Nanobody mutations against holo-ACP synthase

The target was holo-ACP synthase from Pseudoclavibacter alba: MDTAPANLAGIGVDTVELSRFAAVLDGTPRFLERVFAPGERGLSCRSLAARLAAREAAIKAIGGLDGLTLLDLEVVREPSGAPRFARGERLDAVLASRGIGALHLSLSHDGNQAIAFVVAEWAKS

The starting nanobody, numbered sequentially along its chain, was: DVQLQASGGGSVQAGGSLRLSCVASQNDLFVLTSGWYRQVPGSQRERVALIGFNDTKYAGSVEGRFTISRDNAKNSIYLQMNNLKPEDSAVYYCRALFDRDYWGQGTQVTVSS

A model of the two together, with the target as the first chain:
């Protein structure tokens, strides 16, 4: 069966330049606690940059942050090492209210760049 | 008490140009994804231009004609709109996506043929 883009609710892509991210981290008061969940704050600059890219990509894919904060878009890793957005009551409620059933996340690094891709799917049934 | 103030709208003939400005009352509000949206009565608000951490994105209908930019020293983002068309008539809203979602009050753009 053709699973055409009709089930696709949105796509987001974003990049974060590591050197610029480091500068923002240094120059923006309380950036770490304003953007990242407590469990993320001990990660390397490289890992945090990818998590910022993930948040930016998610915002694009789902059409904005209404009803959420950046803290609600925490990235966790499955046992396989694959990244995903942590399931929380607030994220789940907002996704449901927008008819979104799934978010898919992929992260990569290349040189001085972190890259994130997010695909949002409509809820079925 | 954070506010975004949008300005620069007005009436212009088709083919003309306008520059929209959005000034934030708090520093660092525009360091992440920010942008411009527009709405005509009876329609949903649509994305026009986004400025992210490293890049910009535009709606297909405005690409090549509109340019979003950011000036962190002035706590501002801008939308330069060139070669305006009647279809561009709308209320334009600025938005900052940081620790929460901030919206400006809007500025009217009217393009006459």
């Amino acid at each position: 069966m053709d699973t055409a883009p009709a089930n696709l609710a949105g796509i987001g892509v974003d990049t974060v330049e590591l050197s610029r991210f480091a500068a923002v981290l240094d120059g923006t008061p309380r950036f770490l606690e304003r953007v990242f969940a407590p469990g993320e704050r001990g990660l390397s600059c490289r890992s945090l940059a990818a998590r910022l890219a993930a948040r930016e990509a998610a915002i694009k894919a789902i059409g904005g942050l209404d009803g959420l904060t950046l803290l609600d878009l925490e990235v966790v890793r499955e046992p396989s090492g694959a990244p995903r957005f942590a399931r929380g009551e607030r994220l789940d409620a907002v996704l449901a209210s927008r008819g979104i059933g799934a978010l898919h996340l992929s992260l990569s690094h290349d040189g001085n760049q972190a890259i994130a891709f997010v695909v949002a799917e409509w809820a079925k049934s | 008490d954070v506010q975004l103030q949008a300005s620069g709208g007005g009436s212009v003939q088709a083919g003309g140009s306008l520059r929209l400005s959005c000034v934030a009352s708090q520093n660092d509000l525009f360091v992440l994804t920010s942008g411009w949206y527009r709405q005509v009565p009876g329609s949903q608000r649509e994305r026009v231009a986004l400025i992210g951490f490293n890049d910009t994105k535009y709606a297909g209908s405005v690409e090549g004609r509109f340019t979003i930019s950011r000036d962190n020293a002035k706590n501002s983002i801008y939308l330069q709109m060139n070669n305006l068309k009647p279809e561009d008539s709308a209320v334009y809203y600025c938005r900052a996506l940081f620790d929460r979602d901030y919206w400006g009050q809007g500025t009217q753009v009217t393009v006459s043929s």

All structures and binding effects described here came from computational prediction, not from laboratory measurement.

Following F98K in CDR3, the binder was predicted to bind far less tightly. Phe98 had rested against the target's Phe31, Arg34 and Val35, whereas the lysine candidate could not be placed reliably. A positive charge beside Arg34 and a hydrophobic patch was probably hard to accommodate.

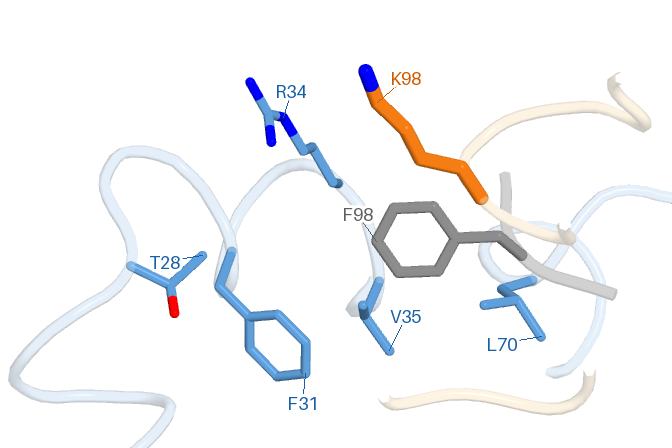
F98K near target Phe31, Arg34 and Val35, with the old side chain in gray, the new one in orange and target residues in blue. Throughout, dashed lines are the polar contacts of just the one model drawn; the text goes by what most predictions agree on, which may be fewer bonds.

The F98A variant was predicted to bind better and became the running best. Ala98 gave up the contacts with target Phe31 and Val35, stayed against Arg34 and formed a backbone-to-backbone hydrogen bond with Leu70. The binder's Gln26 also gained hydrogen bonds to target Arg30 and Arg34. The small side chain may have let the CDR3 backbone settle closer.

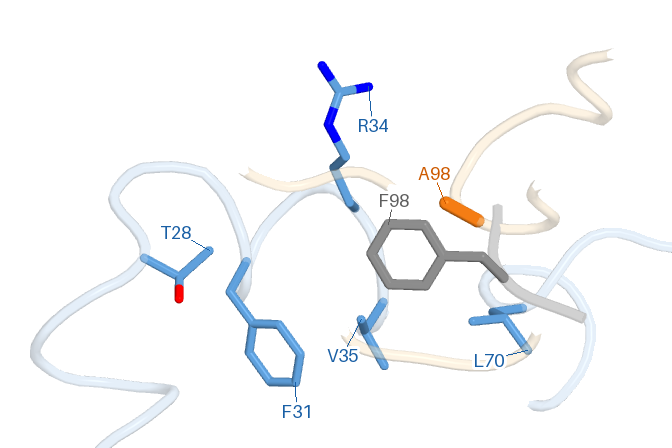
F98A with target Phe31, Arg34, Val35 and Leu70.

With T33V in CDR1, binding was likely to be comparable, and the running best was unchanged. Threonine and valine both only grazed the target's Glu56 and Ile59, so the hydroxyl seemed to contribute little in this background.

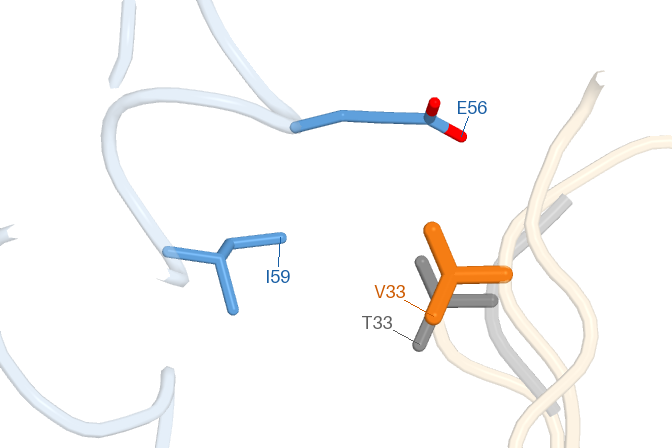
T33V with target Glu56 and Ile59.

Modeling suggested that, upon T33I, the binder roughly retained its affinity, and Thr33 stayed. The larger isoleucine packed against target Glu56 and Ile59, but the binder's neighboring Leu32 lost contact with target Leu52 and Leu70. The gain and the loss may have canceled.

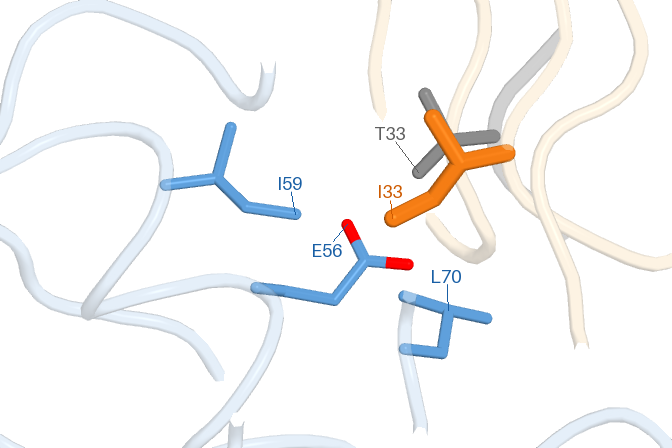
T33I with target Glu56, Ile59 and Leu70.

The next mutation was F53L in CDR2, and the predicted outcome was a decline in binding. Phe53 had nestled among the target's Val16, Arg20, Phe21, Val24 and Leu52, with a backbone hydrogen bond to Arg20. Leucine only brushed Val16, Leu52 and Glu56, suggesting that this largely hydrophobic pocket needed the broader aromatic ring to fill it.

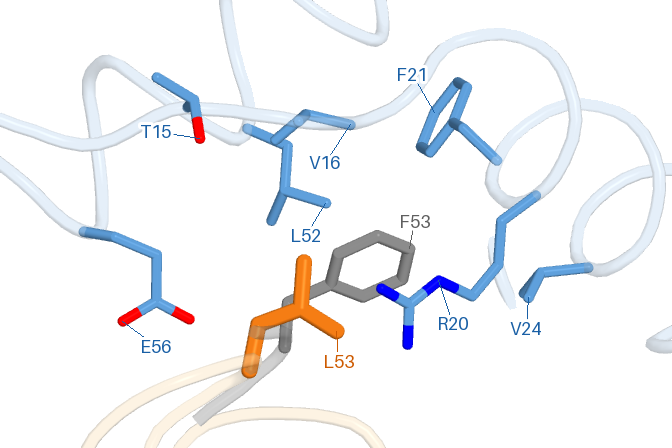
F53L with target Val16, Arg20, Phe21, Val24, Leu52 and Glu56.

Following R100G in CDR3, the binder was expected to bind more tightly, and this candidate became the running best. Neither residue made more than slight contact with target Thr69, but CDR1 shifted. Its Asn27 gained a backbone hydrogen bond to target Arg34, its Thr33 packed against Ile59, and its Asp28 exchanged a salt bridge with Arg34 for packing against Thr28. Glycine's flexibility may have allowed a better overall fit.

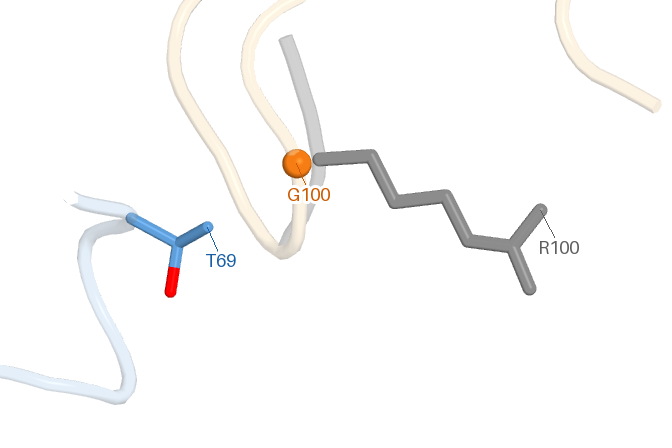
R100G with target Thr69.

The L32K variant, in CDR1, was predicted to bind worse and was dropped. Lysine kept leucine's packing against target Leu52, Glu56 and Leu70 and added a salt bridge to Glu56. However, the binder's Thr33 lost its hydrogen bond to Glu56 and its contact with Ile59, and its Asp55 lost a salt bridge to target Lys60. The new ion pair apparently did not repay these losses or the cost of placing a charge between leucines.

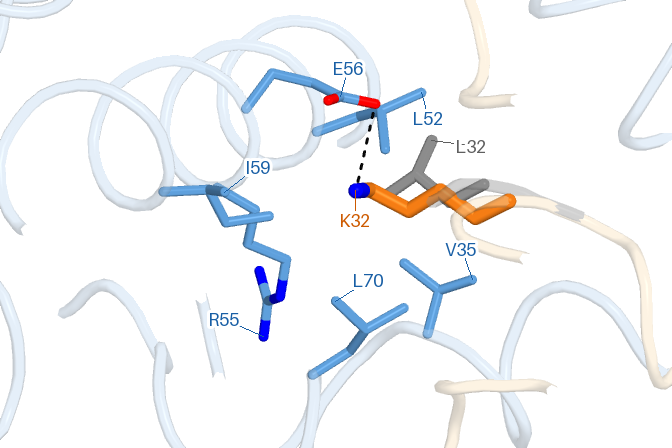
L32K with target Leu52, Glu56, Ile59 and Leu70.

With G100T, binding was likely to be poorer. Threonine, like glycine, hardly reached target Thr69. Some contacts appeared elsewhere, but the binder's Asn27 lost its hydrogen bond to target Arg34 and its Thr33 left Ile59. This undid gains seen with glycine, consistent with a CDR3 loop that benefited from backbone freedom here.

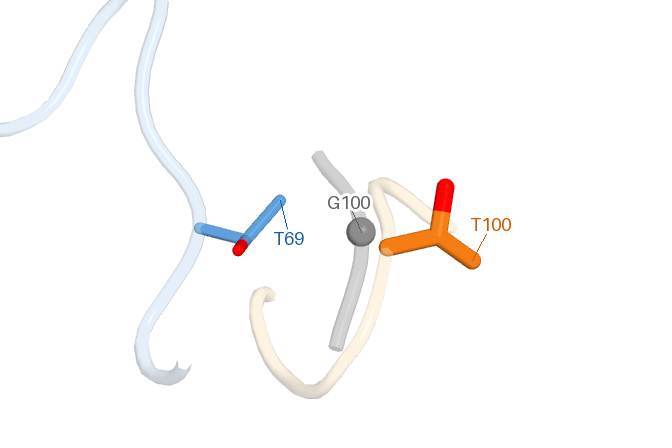
G100T with target Thr69.

Modeling suggested that, upon the reversion A98F, the binder lost a great deal of affinity. The ring returned to target Phe31, Arg34 and Val35, but the backbone hydrogen bond with Leu70 disappeared. In CDR1, Asn27 and Leu29 lost their contacts with target Arg34, and Leu32 lost its contact with Leu70. The bulky side chain seemed to hold both loops away from their better positions.

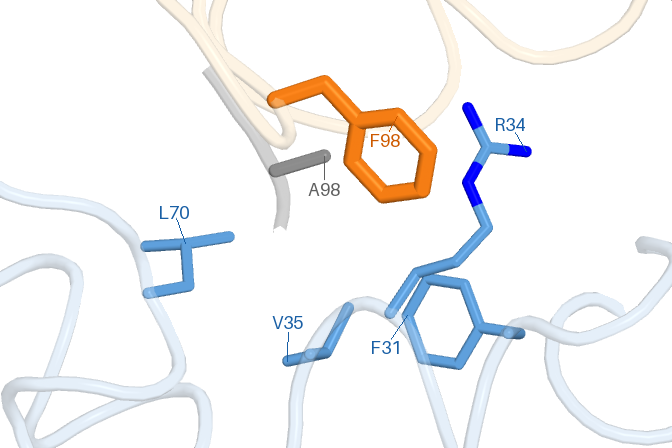
A98F with target Phe31, Arg34, Val35 and Leu70.

The mutation L29Y was made in CDR1, and the predicted outcome was weaker binding. Tyrosine packed against target Arg34 as leucine had and added a hydrogen bond to it, while the binder's Asp28 regained its salt bridge there. But the binder's Asn27 lost its bond to Arg34, Asp28 left target Thr28, and Thr33 left target Ile59. The larger ring probably displaced the loop.

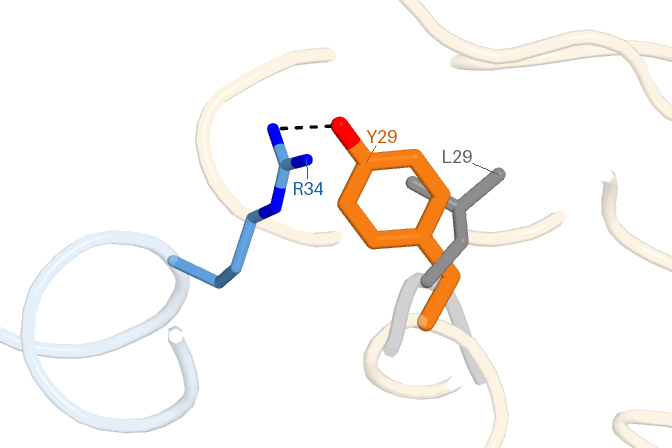
L29Y with target Arg34.

Following L29E, the binder was predicted to bind less tightly. Although opposite in charge to target Arg34, glutamate made no stable contact with the target, and the binder's Gln26 and Asn27 lost their hydrogen bonds to that arginine. Leucine's nonpolar packing may have helped keep CDR1 aligned.

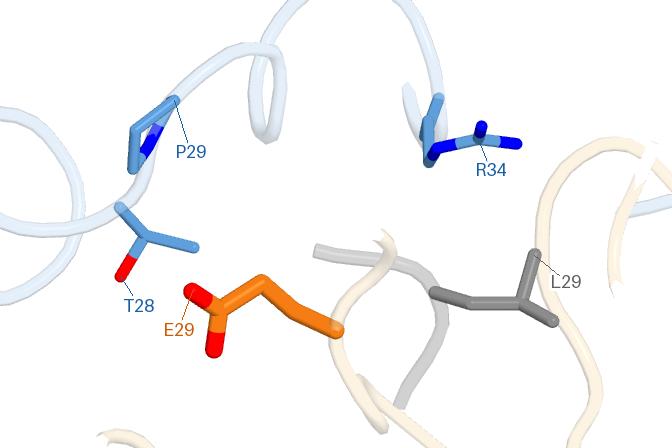
L29E with target Thr28, Pro29 and Arg34.

The G52A variant, in CDR2, was predicted to bind better and was kept as the running best. Both residues only skimmed target Glu56, while the binder's Thr33 lost its packing against target Ile59 and its Asp55 lost the salt bridge to Lys60. The contacts did not explain the gain, though alanine might have steadied the backbone next to the binder's Phe53.

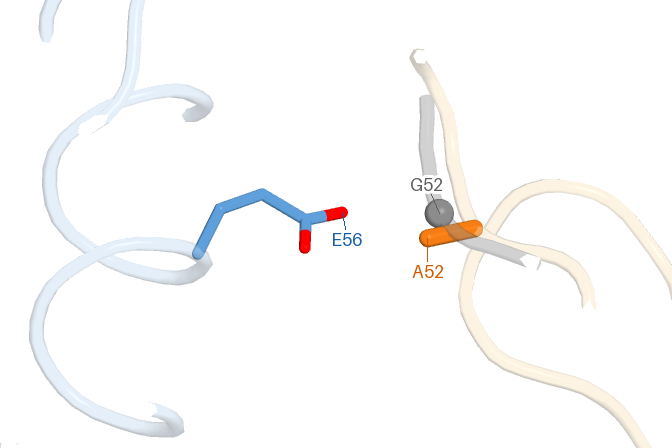
G52A with target Glu56.

With L29I, binding was likely to be about the same, so Leu29 remained. Isoleucine lay against target Arg34 just as leucine did, suggesting that either aliphatic side chain of this size would serve.

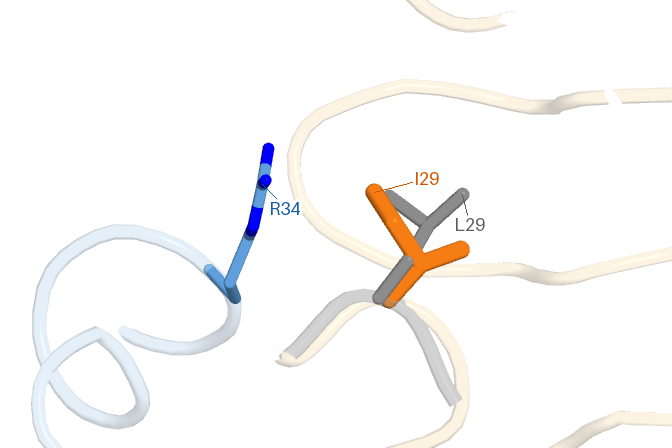
L29I with target Arg34.

Modeling suggested that, upon D99S in CDR3, affinity fell sharply. Serine kept the backbone hydrogen bond with target Arg34 and the packing against Arg34 and Leu71, but could not form aspartate's salt bridge to the arginine. The missing negative charge was the most likely cause.

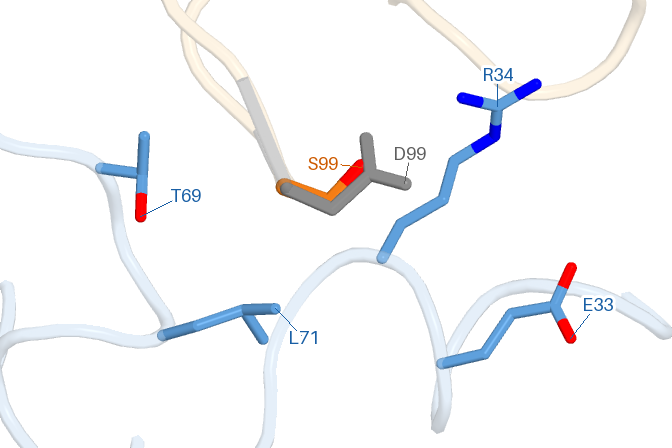
D99S with target Arg34 and Leu71.

The mutation K57E was made in CDR2, and the computed outcome was a decline in binding. Neither lysine nor glutamate held a lasting contact with the target, so the contacts offered no explanation for the cost of this charge reversal.

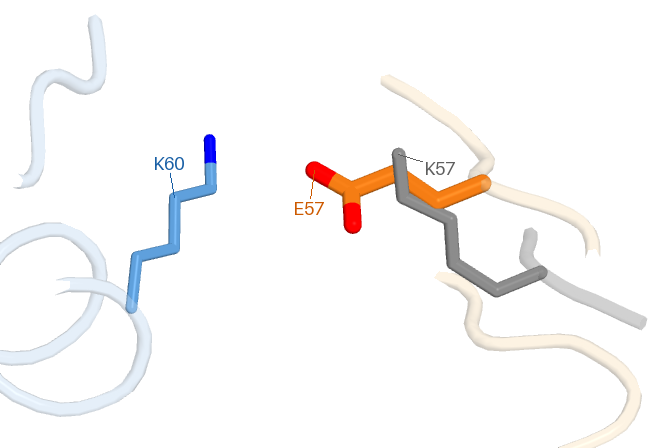
K57E with target Lys60.

Following D28E in CDR1, the binder was expected to bind much less tightly. Glutamate still packed against target Thr28 and Arg30, but lacked aspartate's hydrogen bond to the Arg30 backbone. With the charge unchanged, the extra methylene probably put the carboxylate in the wrong place for this target loop.

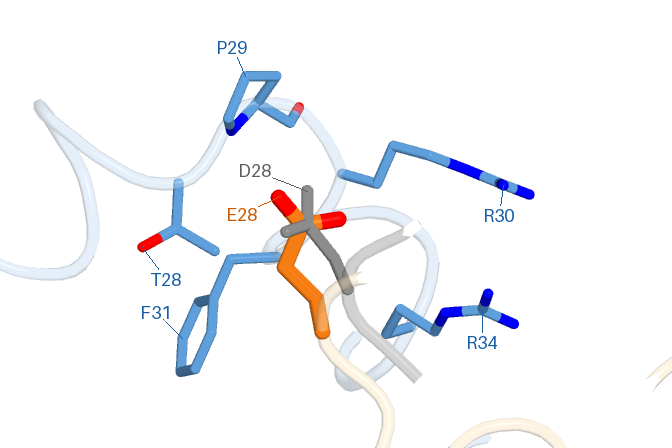
D28E with target Thr28, Pro29 and Arg30.

The G100P variant was predicted to bind far worse and was dropped. Glycine had only glanced off target Thr69, and the proline candidate gave no reliable bound arrangement. Proline's ring restricts the backbone and may have ruled out the CDR3 shape that glycine allowed.

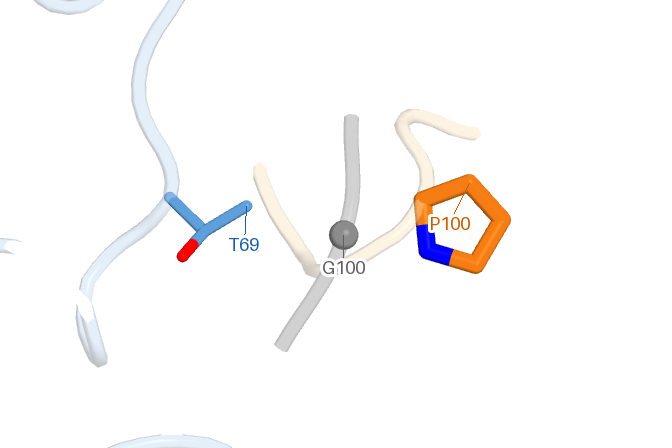
G100P with target Thr69.

The best design overall carried F98A, R100G and G52A. It was predicted to bind far better than the starting nanobody, with moderate confidence in the modeled interface.

Its sequence was: DVQLQASGGGSVQAGGSLRLSCVASQNDLFVLTSGWYRQVPGSQRERVALIAFNDTKYAGSVEGRFTISRDNAKNSIYLQMNNLKPEDSAVYYCRALADGDYWGQGTQVTVSS

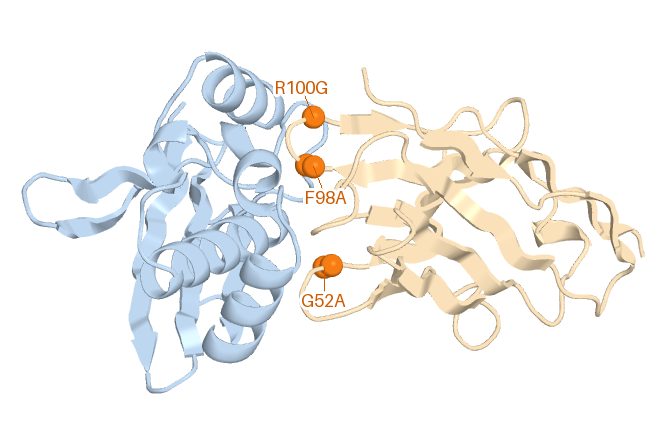
The final complex, with the target in pale blue, the binder in pale orange and the side chains that differ from the start as orange spheres.

The predictions favored a binder that surrounded the target's Arg34 from CDR1 and CDR3. On the binder, that meant an acidic Asp99 for the salt bridge, a medium aliphatic side chain at position 29, and hydrogen bonds from Gln26 and the Asn27 backbone. They also favored the short Asp28 against the target's Arg30 backbone, an aromatic Phe53 in the pocket around target Val16, Phe21 and Val24, and a nonpolar Leu32 against target Leu52 and Leu70. The binder's Arg95 paired with target Asp66 and its Leu97 packed against Leu65 and Leu70, though neither was varied.

Small residues were preferred at the other improved binder positions: alanine at 98, where the backbone met target Leu70, glycine at 100 and alanine at 52. Position 33 tolerated valine or isoleucine without gain. The predictions argued against phenylalanine or lysine at 98, larger or stiffer residues at 100, lysine at 32, tyrosine or glutamate at 29, and glutamate at 28 or 57, as well as against trading Phe53 for leucine or Asp99 for serine. An added salt bridge or hydrogen bond brought no predicted benefit at positions 32 and 29, where it came at the expense of neighboring contacts.